The site posed a mixed chemical problem: a patch of methionine, leucine and valine side chains bordered by acidic residues. A binder had to cover the nonpolar surface while leaving the neighboring carboxylates either hydrated or paired with polar partners. The target was a bacterial RNA-binding S4 domain-containing protein, and the starting design was an 85-residue minibinder.

Target sequence: MEIKLRDEYIKLGQALKAANLVDSGVMAKLVIQDGMVTVNGEVEYQRGKKLVDGDIVSLEGEIIKIVK

Starting binder sequence: GLGRLVFIEEYEKYASKKTLEYFKKIAEILVEAKSIEEAIKLLKERMSKVGKFEIEKRSENSYRATLNGHIFMISKKGHLFPVKQ

Here is the predicted structure of the unmutated complex.
């Protein structure tokens, strides 16, 4: 799945919601805090992580690619 | 115990009554277990009496559980999350 940037970046929690992988901000916070989400292959613990063109997010085997 | 019951209001709006019933049964075990290893053992033992139960490690920090085709995510911290069905 791809998410096209509308601005310079998208925050990780916003990307998970936009991809419909989480259904609320509370769920986004908890899956990220629990270490279930990776960015470019590494576990990310910050809901506010800024994602830019080319970043790859994973949750439960579902992939989000951030594109310009 | 291990887990805290995380009640997500959005889940109640779209989940079936049966899915919510299973969610609560799984959550009770996660609340009482003292470790994720104990939780998995208890889930396999008790949920197999409720229906067809499977649980699979998805990453170092997450598991996917199914009960009669209803799907849930469990973190190694014992949090239980819905999966859209």
């Amino acid at each position: 799945m791809e998410i096209k940037l509308r601005d310079e970046y998208i925050k990780l929690g916003q990307a998970l919601k936009a991809a419909n992988l989480v259904d609320s901000g509370v769920m986004a916070k908890l899956v990220i805090q629990d270490g279930m989400v990776t960015v470019n292959g590494e576990v990310e613990y910050q809901r506010g992580k800024k994602l830019v063109d080319g970043d790859i997010v994973s949750l439960e085997g579902e992939i989000i690619k951030i594109v310009k | 115990g291990l887990g805290r019951l995380v009640f997500i209001e959005e889940y109640e709006k779209y989940a079936s009554k049966k899915t919510l019933e299973y969610f609560k049964k799984i959550a009770e075990i996660l609340v009482e277990a003292k470790s994720i290893e104990e939780a998995i053992k208890l889930l396999k033992e008790r949920m197999s009496k409720v229906g067809k139960f499977e649980i699979e490690k998805r990453s170092e920090n997450s598991y996917r559980a199914t009960l009669n085709g209803h799907i849930f995510m469990i973190s190694k911290k014992g949090h239980l999350f819905p999966v859209k069905q």

All complexes were modeled, and all binding outcomes were predicted from them rather than measured.

In the starting model, binder Phe81 reached from a strand onto target Met27, Leu30, Val31 and Met36. Binder Ser75 and His79 hydrogen-bonded to target Asp34, and binder Tyr14 to target Asp23, while binder Arg58 and Arg64 formed salt bridges with target Glu60. Each mutant was compared with the parent sequence, meaning the best design up to that point. All substitutions were in the binder.

Tyrosine in place of Phe7, with serine in place of Thr19, was predicted to be an improvement. In its loop, Phe7 had made no steady contact, whereas the tyrosine hydrogen-bonded to target Asp23 and lay against target Met27. A hydroxyl on an aromatic ring plausibly suited this boundary between acidic and nonpolar surface. Position 19, in the second helix, stayed off the interface, although the two effects were not separated. Both substitutions entered the parent sequence.

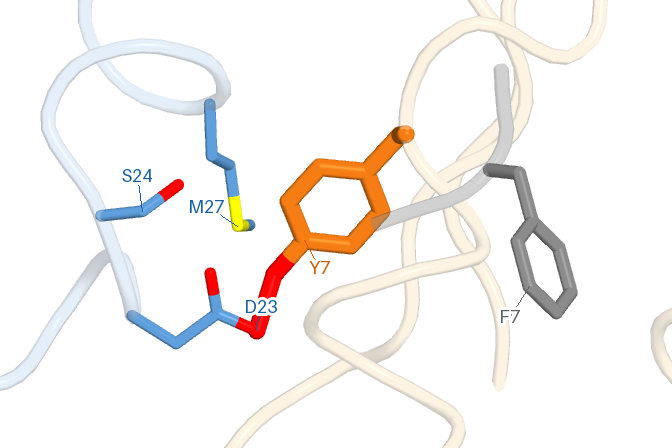
Tyrosine in place of Phe7 near target Asp23, Ser24 and Met27, with the old side chain gray, the new one orange and target residues blue. Each close-up shows one of several predicted models, with close polar atoms joined by dashes; the text goes by what most predictions agree on, which may be fewer bonds.

Glutamine in place of Phe81 drew a computed call of far worse. The phenyl ring had covered four nonpolar target side chains, and without it the binder could not be placed reliably. A flexible polar amide was probably a poor match for that patch.

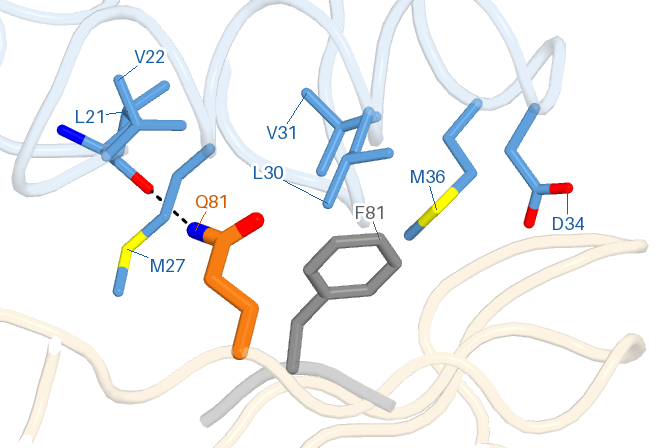
Glutamine in place of Phe81, with target residues including Met27, Leu30, Val31 and Met36.

When phenylalanine in place of Val6 and lysine in place of His79 were applied, binding was expected to weaken greatly. Val6 had touched target Leu30 from a loop, and His79 had hydrogen-bonded to target Asp34 from the fourth strand. The mutant gave no trustworthy complex. Crowding by the larger ring or loss of the histidine's bonding geometry could each have been responsible.

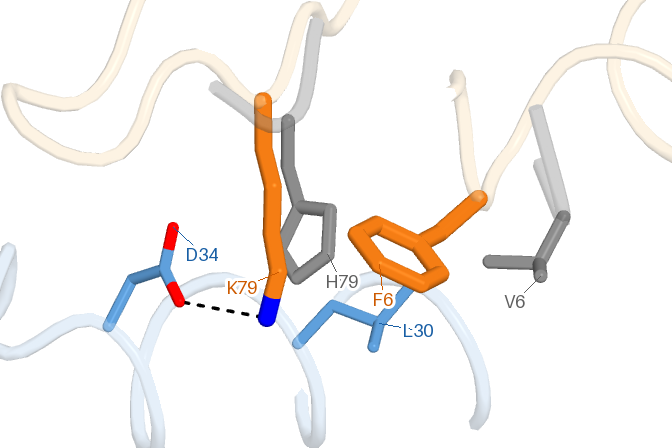
Lysine in place of His79 and phenylalanine in place of Val6, with target Leu30 and Asp34.

The mutant with glutamate in place of Arg64 was classified as sharply reducing predicted affinity. The arginine, on the second strand, had rested against target Glu60. No dependable binding arrangement emerged after the charge reversal, presumably because the two carboxylates would repel each other.

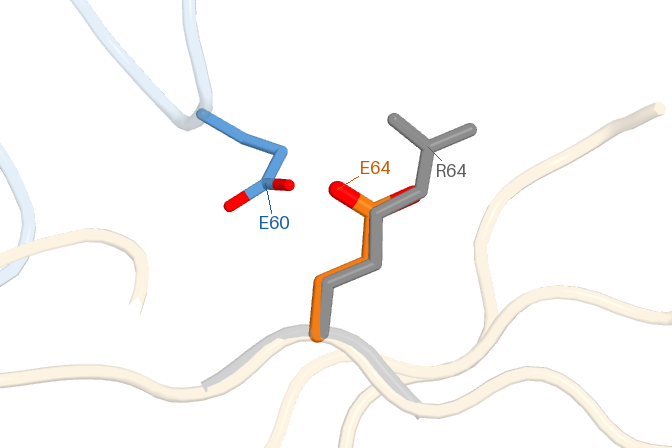
Glutamate in place of Arg64, laid onto the parent's pose beside target Glu60.

Owing to alanine in place of Tyr14, the modeled complex weakened greatly. The tyrosine had extended from the first helix to touch and hydrogen-bond to target Asp23, and alanine kept neither contact. Salt bridges appeared from binder Arg64 to target Glu60 and from binder Lys84 to target Asp23, but apparently could not compensate.

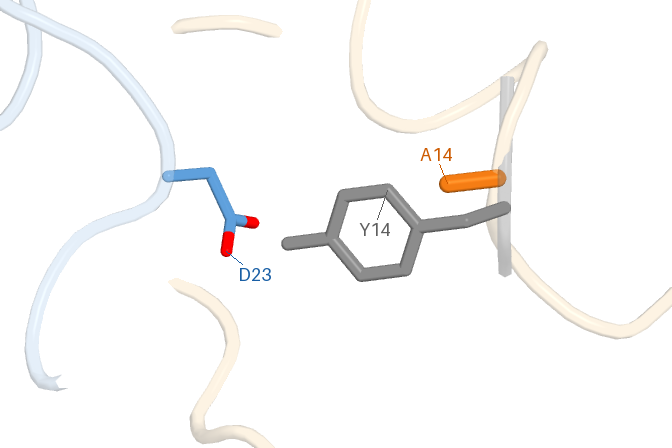
Alanine in place of Tyr14, with target Asp23.

Leucine in place of Tyr7, with tyrosine in place of Phe81, was predicted to be a large setback. Leucine lost the contacts with target Asp23 and Met27. Binder Tyr81 kept the nonpolar contacts and added hydrogen bonds to target Asp34 and the backbone of target Leu30, so extra bonds did not guarantee a better design. The cost may have come from losing Tyr7, from accommodating a hydroxyl at position 81, or from both.

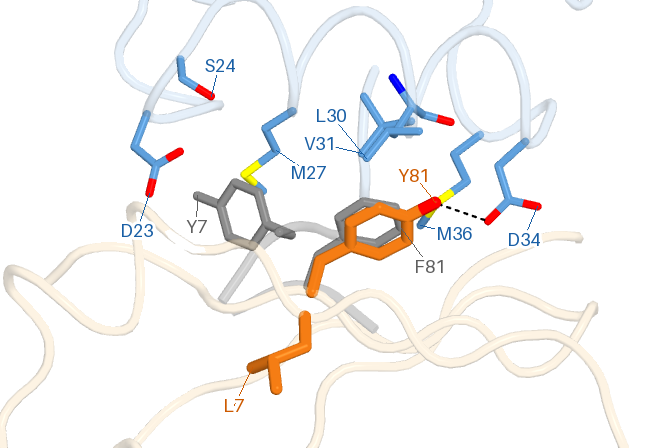
Tyrosine in place of Phe81 and leucine in place of Tyr7, with target residues including Asp23, Met27, Leu30 and Asp34.

For arginine in place of Lys24, the computed call was better. Neither side chain engaged the target from this position in the second helix. Elsewhere, binder Tyr7 gained a hydrogen bond to target Ser24, and both it and binder Glu10 met target Val26, while other contacts lapsed, including the salt bridge from binder Arg58 to target Glu60. The benefit seemed indirect, and the substitution was carried forward.

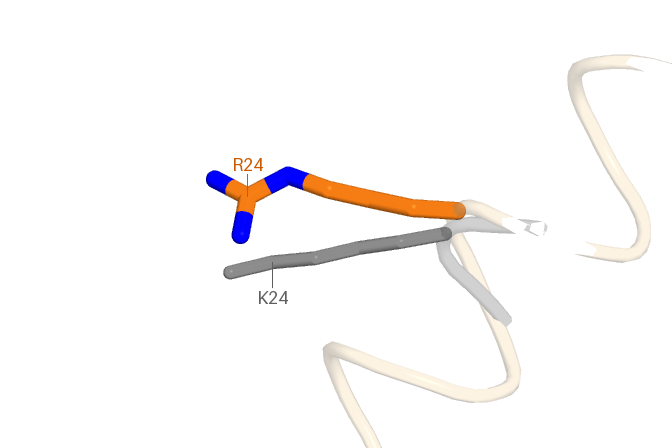
Arginine in place of Lys24, with no target residue near enough to draw.

When glutamate in place of Lys76 was applied, binding was expected to weaken. This loop position had no lasting target contact before or after, though binder Glu10 shifted from target Val26 to target Asp23, among other rearrangements. Making the binder more negative may have been unfavorable against an acidic site.

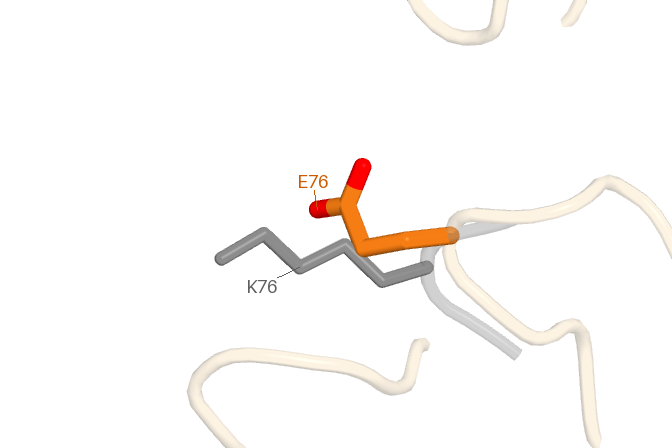
Glutamate in place of Lys76, with no target residue in drawing range.

The mutant with glycine in place of Arg58 was classified as neutral for predicted affinity. From the first strand, the arginine had lain against target Glu60 and hydrogen-bonded to its backbone, whereas glycine only grazed that residue. Neighboring binder Ser59 picked up hydrogen bonds to target Glu60 and Gly61, which may have offset the loss. The parent sequence kept Arg58.

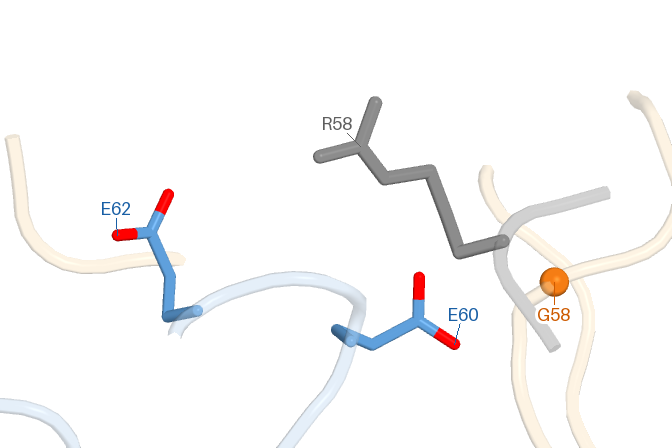
Glycine in place of Arg58, with target Glu60 and Glu62.

Owing to leucine in place of Ile8 and asparagine in place of Ala27, the modeled complex strengthened. These positions, in the first and second helices, made no steady contact with the target in either form, and the contacts did not explain the gain. Both substitutions joined the parent sequence.

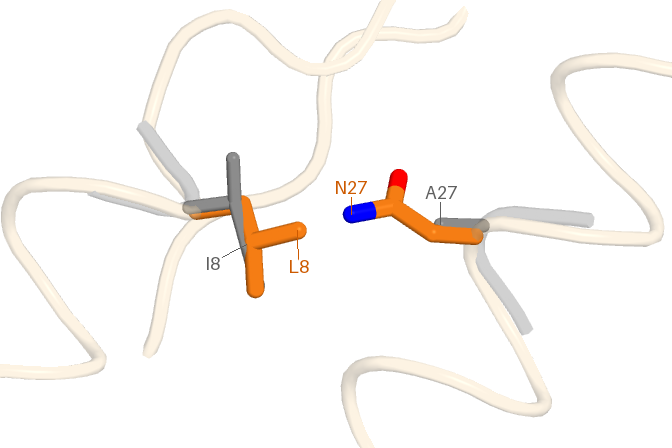
Leucine in place of Ile8 and asparagine in place of Ala27, with no target residue close enough to show.

Proline in place of Leu5 was predicted to be a setback. Neither residue held the target directly, but nearby binder Tyr7 lost target Ser24 and Met27, and binder Glu10 lost target Val26. Proline restricts the backbone and may have bent the loop that presented the tyrosine.

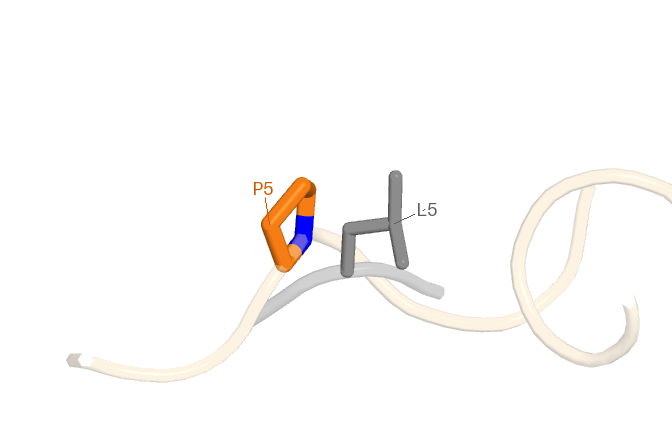
Proline in place of Leu5, with no target residue near enough to draw.

Serine in place of Glu54, with aspartate in place of Asn68, received a computed call of worse. Position 54 lay in the first strand and position 68 in a loop. Both remained off the interface, so the contacts offered no explanation.

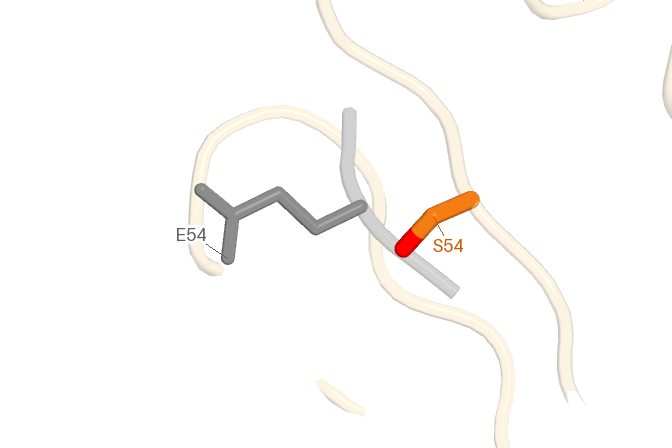
Serine in place of Glu54, with no target residue in drawing range.

When aspartate in place of Asn68 was combined with glutamate in place of Lys76, binding was expected to weaken. Neither loop position gained or lost a target contact. Both substitutions added negative charge, consistent with longer-range repulsion, but Glu76 had already been unfavorable alone, so the part played by Asp68 remained uncertain.

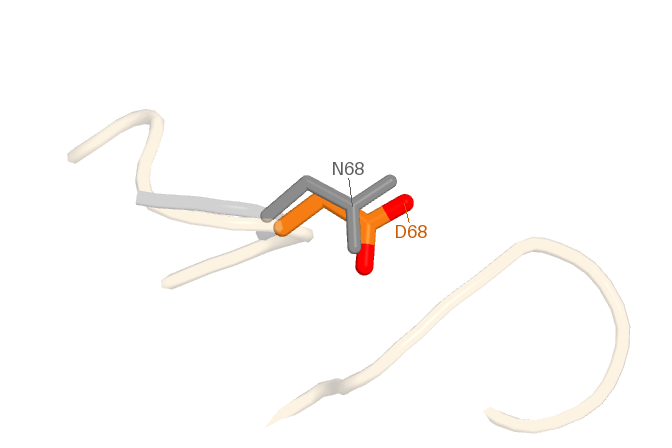
Aspartate in place of Asn68, with no target residue close enough to show.

The mutant with methionine in place of Val31 and arginine in place of Lys44 was classified as about unchanged in predicted affinity. These positions in the second and third helices stayed clear of the target and kept their nonpolar and basic character, respectively, which probably made the pair easy to tolerate. Neither was retained.

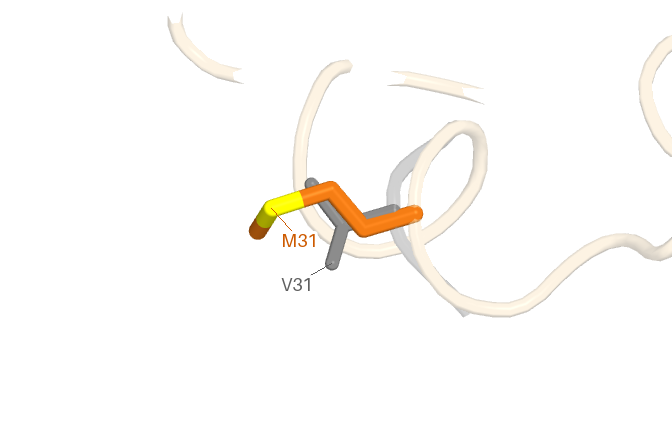
Methionine in place of Val31, with no target residue near enough to draw.

Owing to aspartate in place of Glu10 and asparagine in place of Lys84, the modeled complex weakened substantially. The shorter acid in the first helix no longer reached target Val26. The loop lysine had touched and hydrogen-bonded to target Asn20, whereas asparagine made only a hydrogen bond to its backbone. Binder Tyr7 also lost target Ser24, Val26 and Met27, suggesting that one or both shortenings had loosened this edge of the interface.

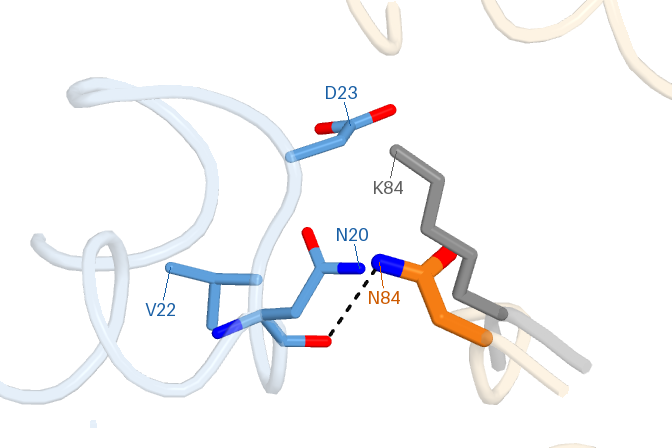
Asparagine in place of Lys84, with target Asn20, Val22 and Asp23.

Lysine in place of Arg58, with asparagine in place of Arg64, was predicted to be a large setback. Lysine still touched target Glu60 but lacked the arginine's hydrogen bond to that backbone and its salt bridge to target Glu62. Asparagine scarcely reached target Glu60, with which Arg64 had formed a salt bridge. The earlier tolerance of glycine at position 58 pointed to position 64 as the likelier cause, though this pair did not isolate it.

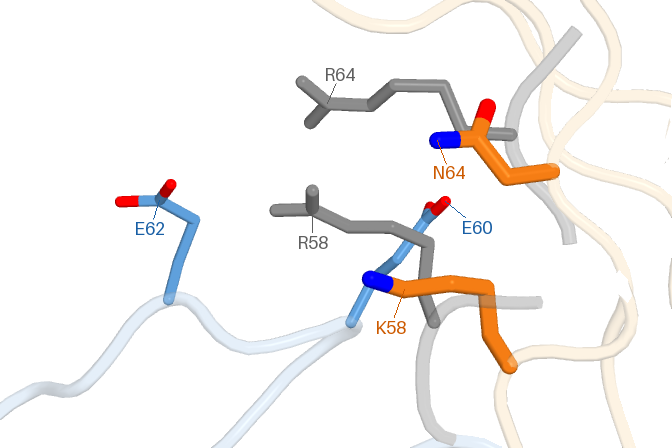
Lysine in place of Arg58 and asparagine in place of Arg64, with target Glu60 and Glu62.

The best design carried Tyr7, Leu8, Ser19, Arg24 and Asn27. It was predicted to bind far better than the starting design, and its interface was modeled with confidence.

Final binder sequence: GLGRLVYLEEYEKYASKKSLEYFRKINEILVEAKSIEEAIKLLKERMSKVGKFEIEKRSENSYRATLNGHIFMISKKGHLFPVKQ

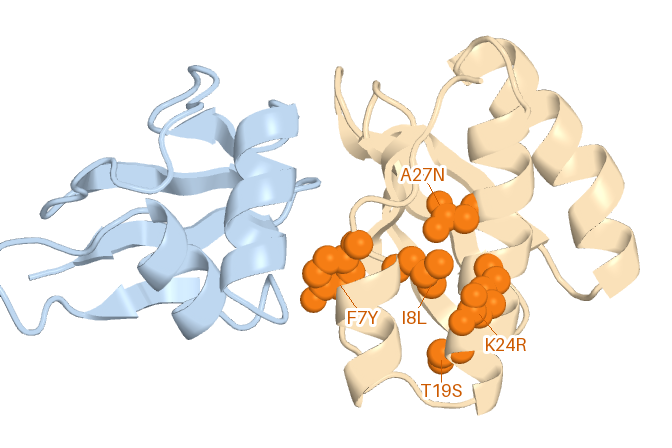
The whole final complex, with the target pale blue, the binder pale orange and side chains that differ from the start as orange spheres.

Overall, the predictions favored a nonpolar aromatic center surrounded by partners for the target's polar rim. Binder Phe81 covered target Met27, Leu30, Val31 and Met36, flanked by binder Val6, Met73 and Pro82. Tyrosine suited binder position 14, bonding to target Asp23, and position 7, where it finally bonded to target Ser24 and lay against target Val26, Met27 and Leu30. Binder Ser75 and His79 supplied hydrogen bonds to target Asp34, and a long, positive arginine at binder position 64 met target Glu60, while binder Arg58 appeared more dispensable. The long side chains of binder Glu10 and Lys84 were preferred as a pair over shorter ones.

The predictions disfavored a polar amide at binder position 81, truncation at 14, an acid at 64 or 76, and proline at 5. They also favored some helix substitutions away from the interface, Arg24 and the Leu8 and Asn27 pair, which direct contacts alone would not have suggested.